# Fitting an antibody to a PadR family regulator

An arginine on a loop of the PadR family transcriptional regulator from Faecalibaculum rodentium was the most distinctive residue of this site, touched by both chains of the starting antibody Fv. Lysines followed it in the sequence, and nearby helices offered tyrosines for packing. All structures and binding effects described here were computed, and none should be taken as an experimental result.

Target sequence: MYENDLPLTESMFYILLALHEPRHGYAITQAVEQMTCSRVKLGAGTLYGALKTMQKKGWIEPCGEAPGSRGKKEYRLTREGSEVFEAETERMKEALKNAERVL

Starting antibody: VH: EVKLDETGGGLVQPGRPMKLSCVASGFDFVFAEMNWVRQSPEKGLEWVAQIFLNDDEIETYYSDSVKGRFTISRDDSKSSVYLQMNNLRAEDMGIYYCTSDQLDENYWGQGTLVTVSA VL: DVVMTQTPLSLPVSLGDQASISCRSSQSLDYPNGKAELHWYLQKPGQSPKLLIYKVSNRASGVPDRFSGSGSGTDFTLKISRVEAEDLGVYFCSQITKDSTTFGGGTKLEIK

Modelled complex:
């Protein structure tokens, strides 16, 4: 259970979503921008701050370097990262279900 | 629309310094891999230097022909990249292009001419 | 450094001809988990180089499908199926490895 880690910030949620495939920093920002129709735009400070926090929590890990570039660091989800993402998704489903009573 | 504007070229005597500037717009400058590439009739296209953000740290790389003499730098608040060229030599003469790479996109400026005359 | 050798140095053509340009590297550009960083540029007269093909075979945005790239290891080819006037200029290949970024010497595509 990840109850003390929830709710996630919006940035953390979308970064975890984007890292269901391995990505380096800029690729994460572009995936998030695309899936949110440019509503969520991550600056470098927000991105790398969140990456450091989530790596420290054990939710993401480095997984090598992008081929052909000068070694851009890539990340992927850990098992724990996938589990916390699923827990946040379930929290949001419950919130939406309850909100539908008045929508 | 991407735009790269180089300035700072001109005539310089061997052994003297020169600084090139490149002002960028139309893309996410902070995340871009920025390069200087030069072109001369004798040597064709030569990559000179690169600067980019890797993780949360700025990394720089130089061709062997310019290491110790040239310094690449950037100013994110001005969306600008610079090339400080010290101890210029005749073999450094050419058109210097500012280039950017982001994922699978690549852009070149129009170039600035550096002439090294004894 | 990786040396990139282009042939031919000059390629005279008539409009509508097929053209083929070779780029050879001094060492293999293969990666175990990705395509080589082998790229092609066109420099039209009075202009700076412009990307045509990236990672061996992918056309850059706005590049017509008459341009195609192929190859692996040390041997790479750019083909133009039907040369048009706007295709004239100098073609360069380039490679990026962890330790090196180098360009070929260029191939001038010109009217016979």
């Amino acid at each position: 259970m990840y109850e003390n880690d929830l709710p996630l910030t919006e940035s953390m949620f979308y970064i975890l979503l984007a890292l269901h495939e391995p990505r380096h920093g800029y690729a994460i920002t572009q995936a998030v921008e695309q899936m949110t129709c440019s509503r969520v735009k991550l600056g470098a400070g927000t991105l790398y701050g969140a990456l450091k926090t989530m790596q420290k929590k054990g939710w993401i890990e480095p997984c090598g370097e992008a081929p052909g570039s000068r070694g851009k660091k890539e990340y992927r989800l850990t098992r724990e990262g996938s589990e916390v993402f699923e827990a946040e998704t379930e929290r949001m489903k419950e919130a939406l279900k309850n909100a539908e009573r008045v929508l | 629309e991407v735009k790269l504007d180089e300035t700072g070229g001109g005539l310089v005597q061997p052994g003297r310094p020169m600084k090139l500037s490149c002002v960028a717009s139309g893309f996410d400058f902070v995340f871009a891999e920025m390069n200087w590439v030069r072109q001369s009739p004798e040597k064709g296209l030569e990559w000179v230097a690169q600067i980019f953000l890797n993780d949360d740290e700025i990394e720089t790389y130089y061709s062997d022909s310019v290491k110790g003499r040239f310094t690449i730098s950037r100013d994110d608040s001005k969306s600008s990249v610079y090339l400080q060229m010290n101890n210029l030599r005749a073999e450094d003469m050419g058109i210097y292009y500012c280039t950017s790479d982001q994922l699978d996109e690549n852009y070149w400026g129009q170039g600035t001419l550096v002439t090294v005359s004894a | 450094d990786v040396v990139m050798t282009q042939t031919p140095l000059s390629l005279p053509v008539s409009l509508g001809d097929q053209a083929s340009i070779s780029c050879r590297s001094s060492q293999s550009l293969d990666y175990p988990n990705g395509k080589a960083e082998l790229h092609w540029y066109l420099q039209k007269p009075g202009q700076s180089p412009k990307l045509l093909i990236y990672k061996v075979s992918n056309r850059a945005s706005g590049v017509p499908d008459r341009f195609s790239g192929s190859g692996s290891g040390t041997d790479f080819t750019l083909k133009i199926s039907r040369v048009e006037a706007e295709d004239l200029g100098v073609y360069f290949c380039s490679q990026i490895t962890k330790d090196s970024t180098t360009f070929g010497g260029g191939t001038k595509l010109e009217i016979k």

Numbering is sequential along each chain. Antibody residues are always marked heavy or light, and all others belong to the target. Each mutant was built on the running best and compared with it.

## Heavy CDR-H2 and the target's lysines

Heavy N54D replaced an asparagine that packed against target K72 and hydrogen-bonded to the backbone of G71 and K73. When evaluated, this mutant was predicted to bind more strongly than the start, and it became the running best. The aspartate kept the K72 and K73 contacts but lost the bond to G71. Its negative charge probably suited the neighbouring lysines.

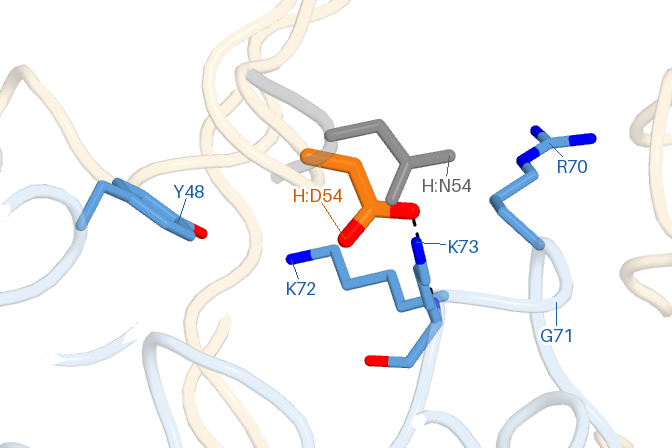
Heavy N54D is shown with the old side chain gray, the new one orange, and target residues, including G71, K72 and K73, blue. Here and below, any dashes link polar atoms that lie close in one sampled model; the text counts only contacts that most of the models share.

Heavy D55Y replaced an aspartate that formed a salt bridge with target K73 and hydrogen bonds with Y75 and, through its backbone, Y48. In the model, the substitution appeared to leave the antibody worse at binding. The tyrosine lay against Y48, L51, K52 and Y75, but this packing apparently could not repay the lost polar bonds.

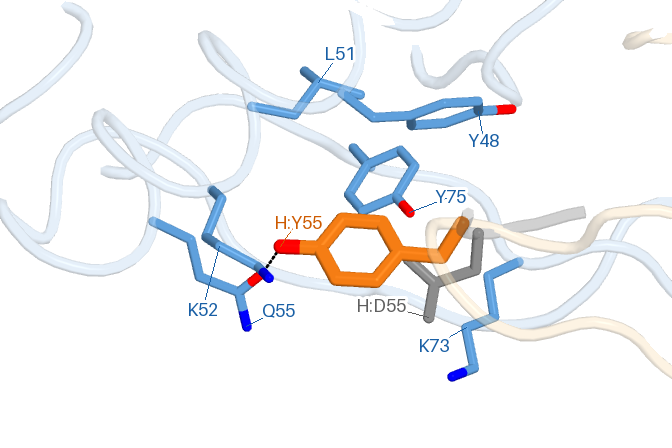
Heavy D55Y is shown with target Y48, L51, K52, K73 and Y75.

Heavy D54N + heavy D55T changed both aspartates that bonded to target K73. On this prediction, the pair would make binding much weaker. The asparagine regained the G71 bond, while the threonine touched Y48 and bonded to Y75 but made no salt bridge. Removing both charges beside the lysines was a plausible cause, though the share of each was unknown.

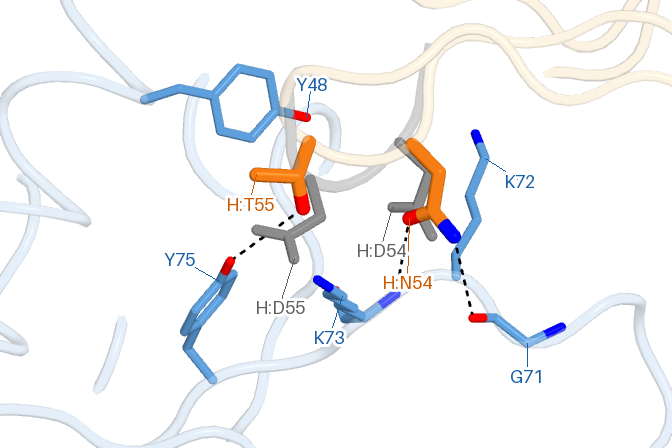
Heavy D54N + heavy D55T is shown with target Y48, G71, K72, K73 and Y75.

Heavy D55Y + light D99S altered the salt-bridge partner of target K73 and an aspartate that only grazed R70. With both in place, the antibody was predicted to bind far more loosely. The tyrosine again traded polar bonds for packing, and the serine remained marginal. Since heavy D55Y alone had cost less, light D99S seemed to add a penalty, which its contacts did not explain.

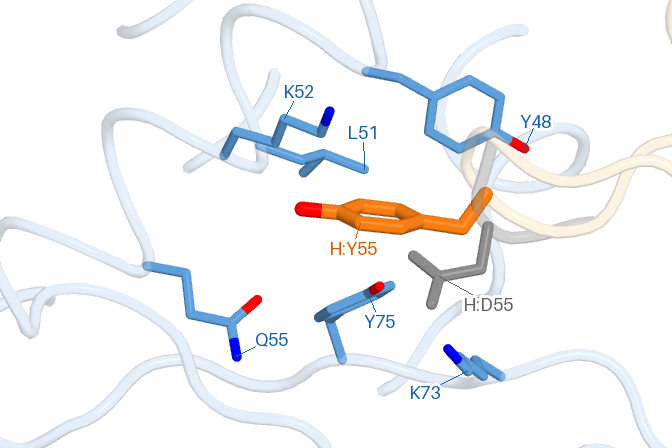
Heavy D55Y is shown among target Y48, K52, K73 and Y75.

## The CDR3 loops and the edge of CDR-H2

Light T101H replaced a threonine hydrogen-bonded to target R70. From what the model said, it likely had little effect on binding, and it was not kept. The histidine made no lasting contact, and the backbone bonds from light T97 and light S100 to R70 disappeared. New packing of light I96 against S69 may have compensated.

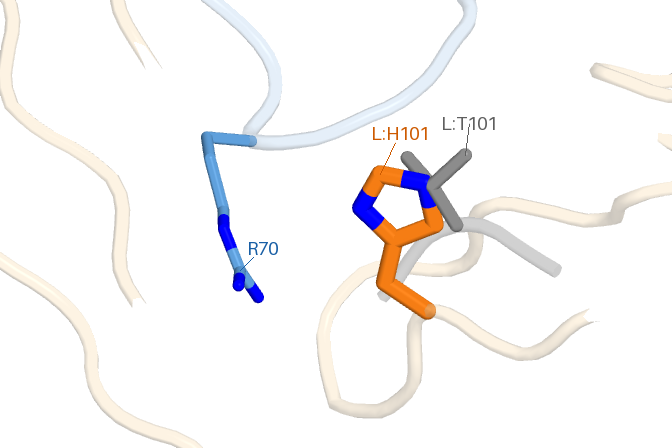
Light T101H is shown with target R70.

Heavy D54N + heavy D101T changed the aspartate beside target K72 and K73 and another with no stable target contact. Under these substitutions, predicted binding was worse. The asparagine held the same partners, and the threonine stayed out of contact. The loss of negative charge near a basic loop may have mattered, although heavy D101T was never tested alone.

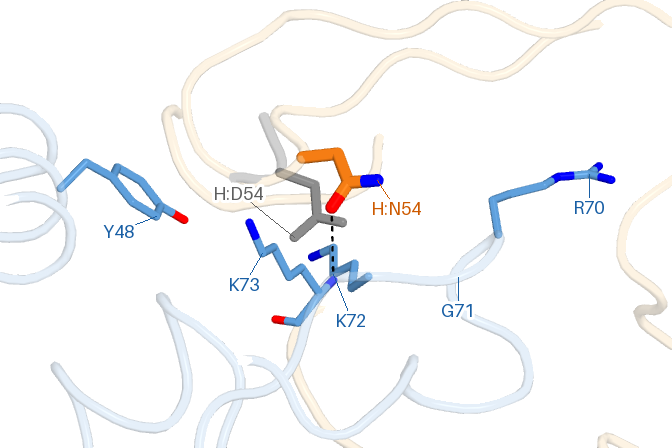
Heavy D54N is shown with target R70, G71, K72 and K73.

Heavy D56M replaced an aspartate resting against target Y48. On evaluation, the mutant was expected to bind more weakly than the running best. Methionine also touched Y48, but the backbone bond from heavy D55 to that tyrosine was lost. The longer side chain may have disturbed the seating of the loop.

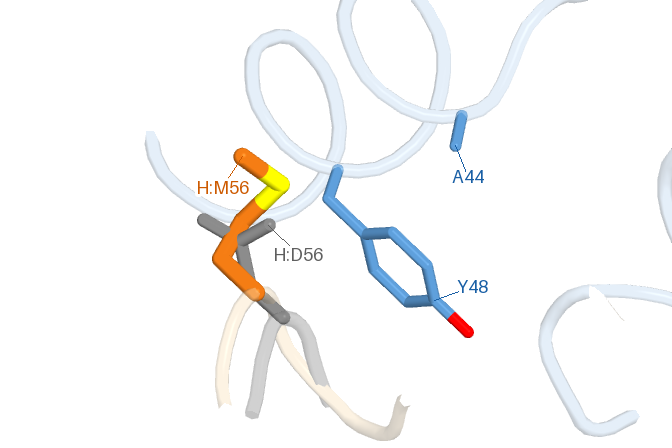
Heavy D56M is shown with target A44 and Y48.

Light K98W replaced a lysine that made a salt bridge with target E65 and a backbone hydrogen bond to R70. In the model, this appeared to leave a poorer binder. Tryptophan lay against R70 and G71 and made neither bond, suggesting that bulk was no substitute for the polar pairing.

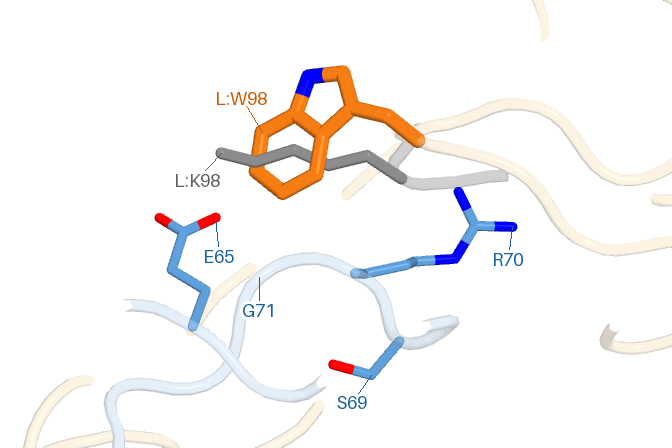
Light K98W is shown with target E65, S69, R70 and G71.

## The helical flank and the surroundings of target R70

Heavy D28R + light I96L changed two peripheral residues, the first brushing target Y26 and the second G68 and R70. On this prediction, the pair would make binding stronger, and both were carried forward. The arginine formed a salt bridge with target E33, packed against K41 and bonded to the L42 backbone, while the leucine settled against G68 and R70. The arginine's reach, the leucine's closer fit, or both could have produced the gain.

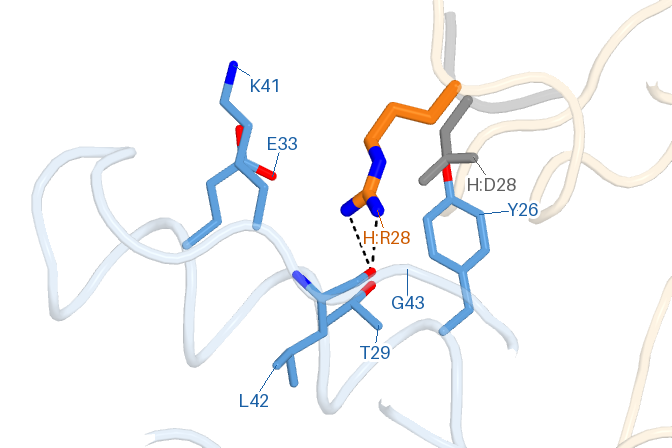
Heavy D28R is shown with target Y26, E33, K41 and L42.

Heavy Q50S shortened a side chain hydrogen-bonded to target R70. With serine in place, the antibody was predicted to bind more tightly, and this became the running best. Serine kept the bond, and heavy E33 switched its salt bridge from K72 to R70. The smaller residue probably gave the arginine room to meet that carboxylate.

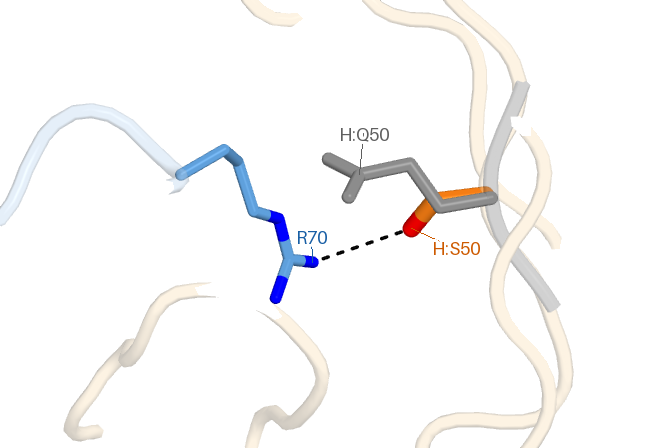
Heavy Q50S is shown with target R70.

Heavy S50Q + light Y31Q changed that serine and a tyrosine lying against target P67 and G68. According to the model, the pair likely diminished binding. Light Q31 bonded to the G68 backbone, and heavy E33 turned from R70 back to K72. Undoing heavy Q50S could have accounted for the loss, so the effect of light Y31Q remained uncertain.

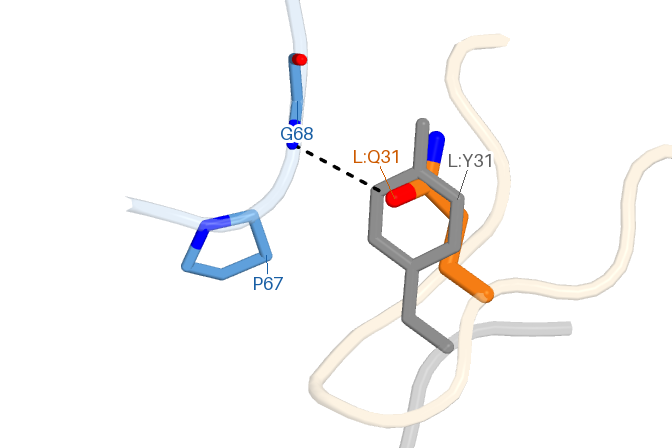
Light Y31Q is shown with target P67 and G68.

## The acidic residues of the heavy chain

Heavy D54S replaced the aspartate that touched target K72 and bonded to the K73 backbone. Under this substitution, computed binding was far worse. Serine held no steady contact, and heavy F52 also lost its packing against K72. Serine apparently lacked both the charge of aspartate and the reach that asparagine had preserved.

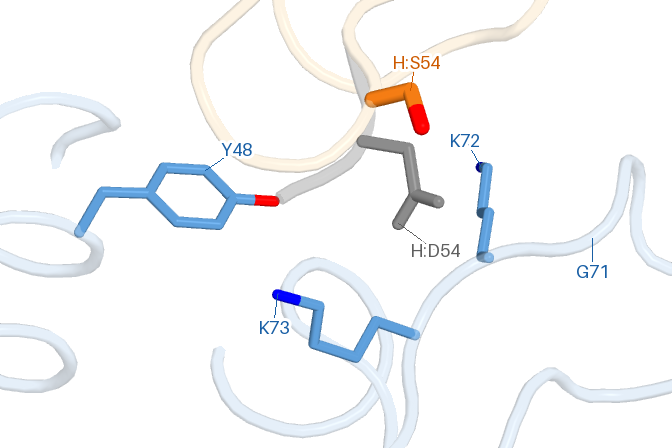
Heavy D54S is shown with target Y48, G71, K72 and K73.

Heavy R28D + heavy D54N restored the starting residues at positions contacting target E33, K41 and L42, and K72 and K73, respectively. When evaluated, the mutant was predicted to bind much more weakly than the running best. Heavy D28 touched only Y26, and heavy N54 regained the G71 bond. Poorer charge matching at both sites was the likely reason.

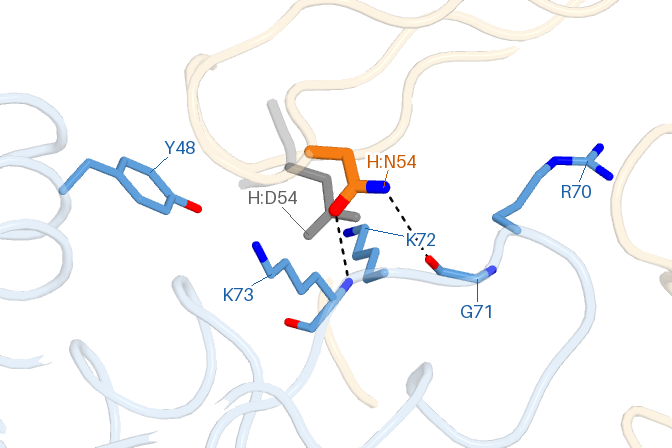
Heavy D54N is shown beside target G71, K72 and K73.

Heavy D56E lengthened the acidic side chain against target Y48. In the model, it appeared to leave the antibody worse at binding. Glutamate kept that contact and added a salt bridge with K52, so the contacts did not explain the result. Taken with heavy D56M, it suggested that this position preferred a short side chain.

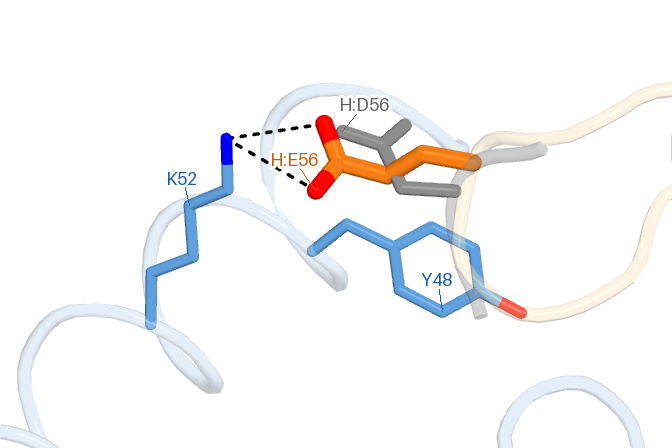
Heavy D56E is shown with target Y48 and K52.

Heavy E33W + light S100T changed residues that held target R70 by a salt bridge and a backbone hydrogen bond, respectively. On this prediction, the pair would make binding far weaker. Tryptophan pressed against R70 and K72, the threonine lost contact, and heavy S50 no longer bonded to R70. Although heavy D101 gained a salt bridge to the arginine, its original polar surroundings were probably the better fit. Neither substitution could be blamed alone.

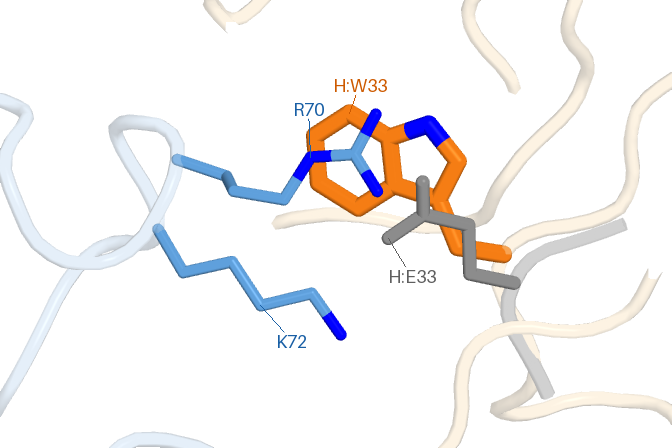
Heavy E33W is shown with target R70 and K72.

## The light chain along target P67 to R70

Light Y31N replaced the ring lying against target P67 and G68. With asparagine in place, the antibody was predicted to bind about as before, and the running best was retained. The new side chain only skimmed those residues, while light E37 gained a hydrogen bond to S69 that may have offset the lost packing.

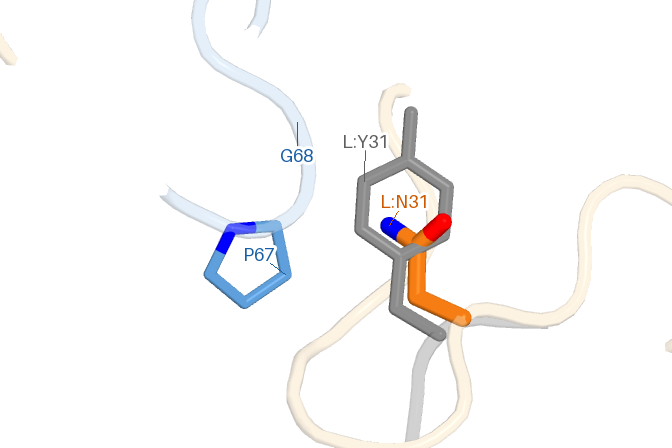
Light Y31N is shown with target P67 and G68.

Light E37A + light T97Q changed a glutamate against target G68 and a threonine whose backbone bonded to R70. From what the model said, the pair likely enhanced binding, and both were kept. Each position retained its contact, while heavy E33 now bridged both R70 and K72, and heavy W47 and heavy S50 packed against R70. The benefit may therefore have come indirectly, through better seating of the target loop, and could not be assigned to either substitution.

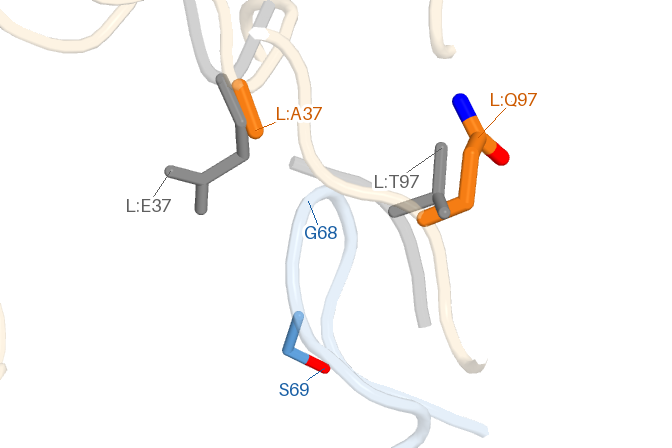
Light E37A + light T97Q is shown with target G68 and S69.

## The whole interface

The best design overall carried heavy D28R + Q50S + N54D and light E37A + I96L + T97Q. It was predicted to bind far better than the start, and its modelled interface was of high confidence.

Final antibody: VH: EVKLDETGGGLVQPGRPMKLSCVASGFRFVFAEMNWVRQSPEKGLEWVASIFLDDDEIETYYSDSVKGRFTISRDDSKSSVYLQMNNLRAEDMGIYYCTSDQLDENYWGQGTLVTVSA VL: DVVMTQTPLSLPVSLGDQASISCRSSQSLDYPNGKAALHWYLQKPGQSPKLLIYKVSNRASGVPDRFSGSGSGTDFTLKISRVEAEDLGVYFCSQLQKDSTTFGGGTKLEIK

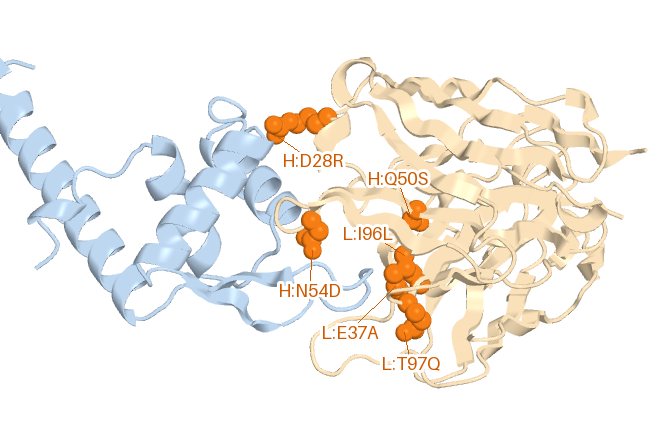
The final complex is shown with the target pale blue, the antibody pale orange, and side chains that differ from the start as orange spheres.

The predictions favored a binder that met the target's basic stretch, R70 to K73, with well-placed acids: glutamate at heavy 33 and aspartates at heavy 54 and 55. Around target R70 they favored a small hydrogen-bonding serine at heavy 50, supported by aromatic heavy W47, F52 and Y61 and the backbone of light CDR-L3. The target's acids took the opposite charge, with light K98 at E65 and heavy R28 at E33, though the latter was tested only alongside other changes. Heavy F31, L53 and L103 supplied hydrophobic packing on the helices but were never varied, while light 31 and 101 tolerated some change.

The predictions argued against neutralizing the CDR-H2 aspartates, lengthening heavy 56, or exchanging a salt bridge for a large aromatic ring.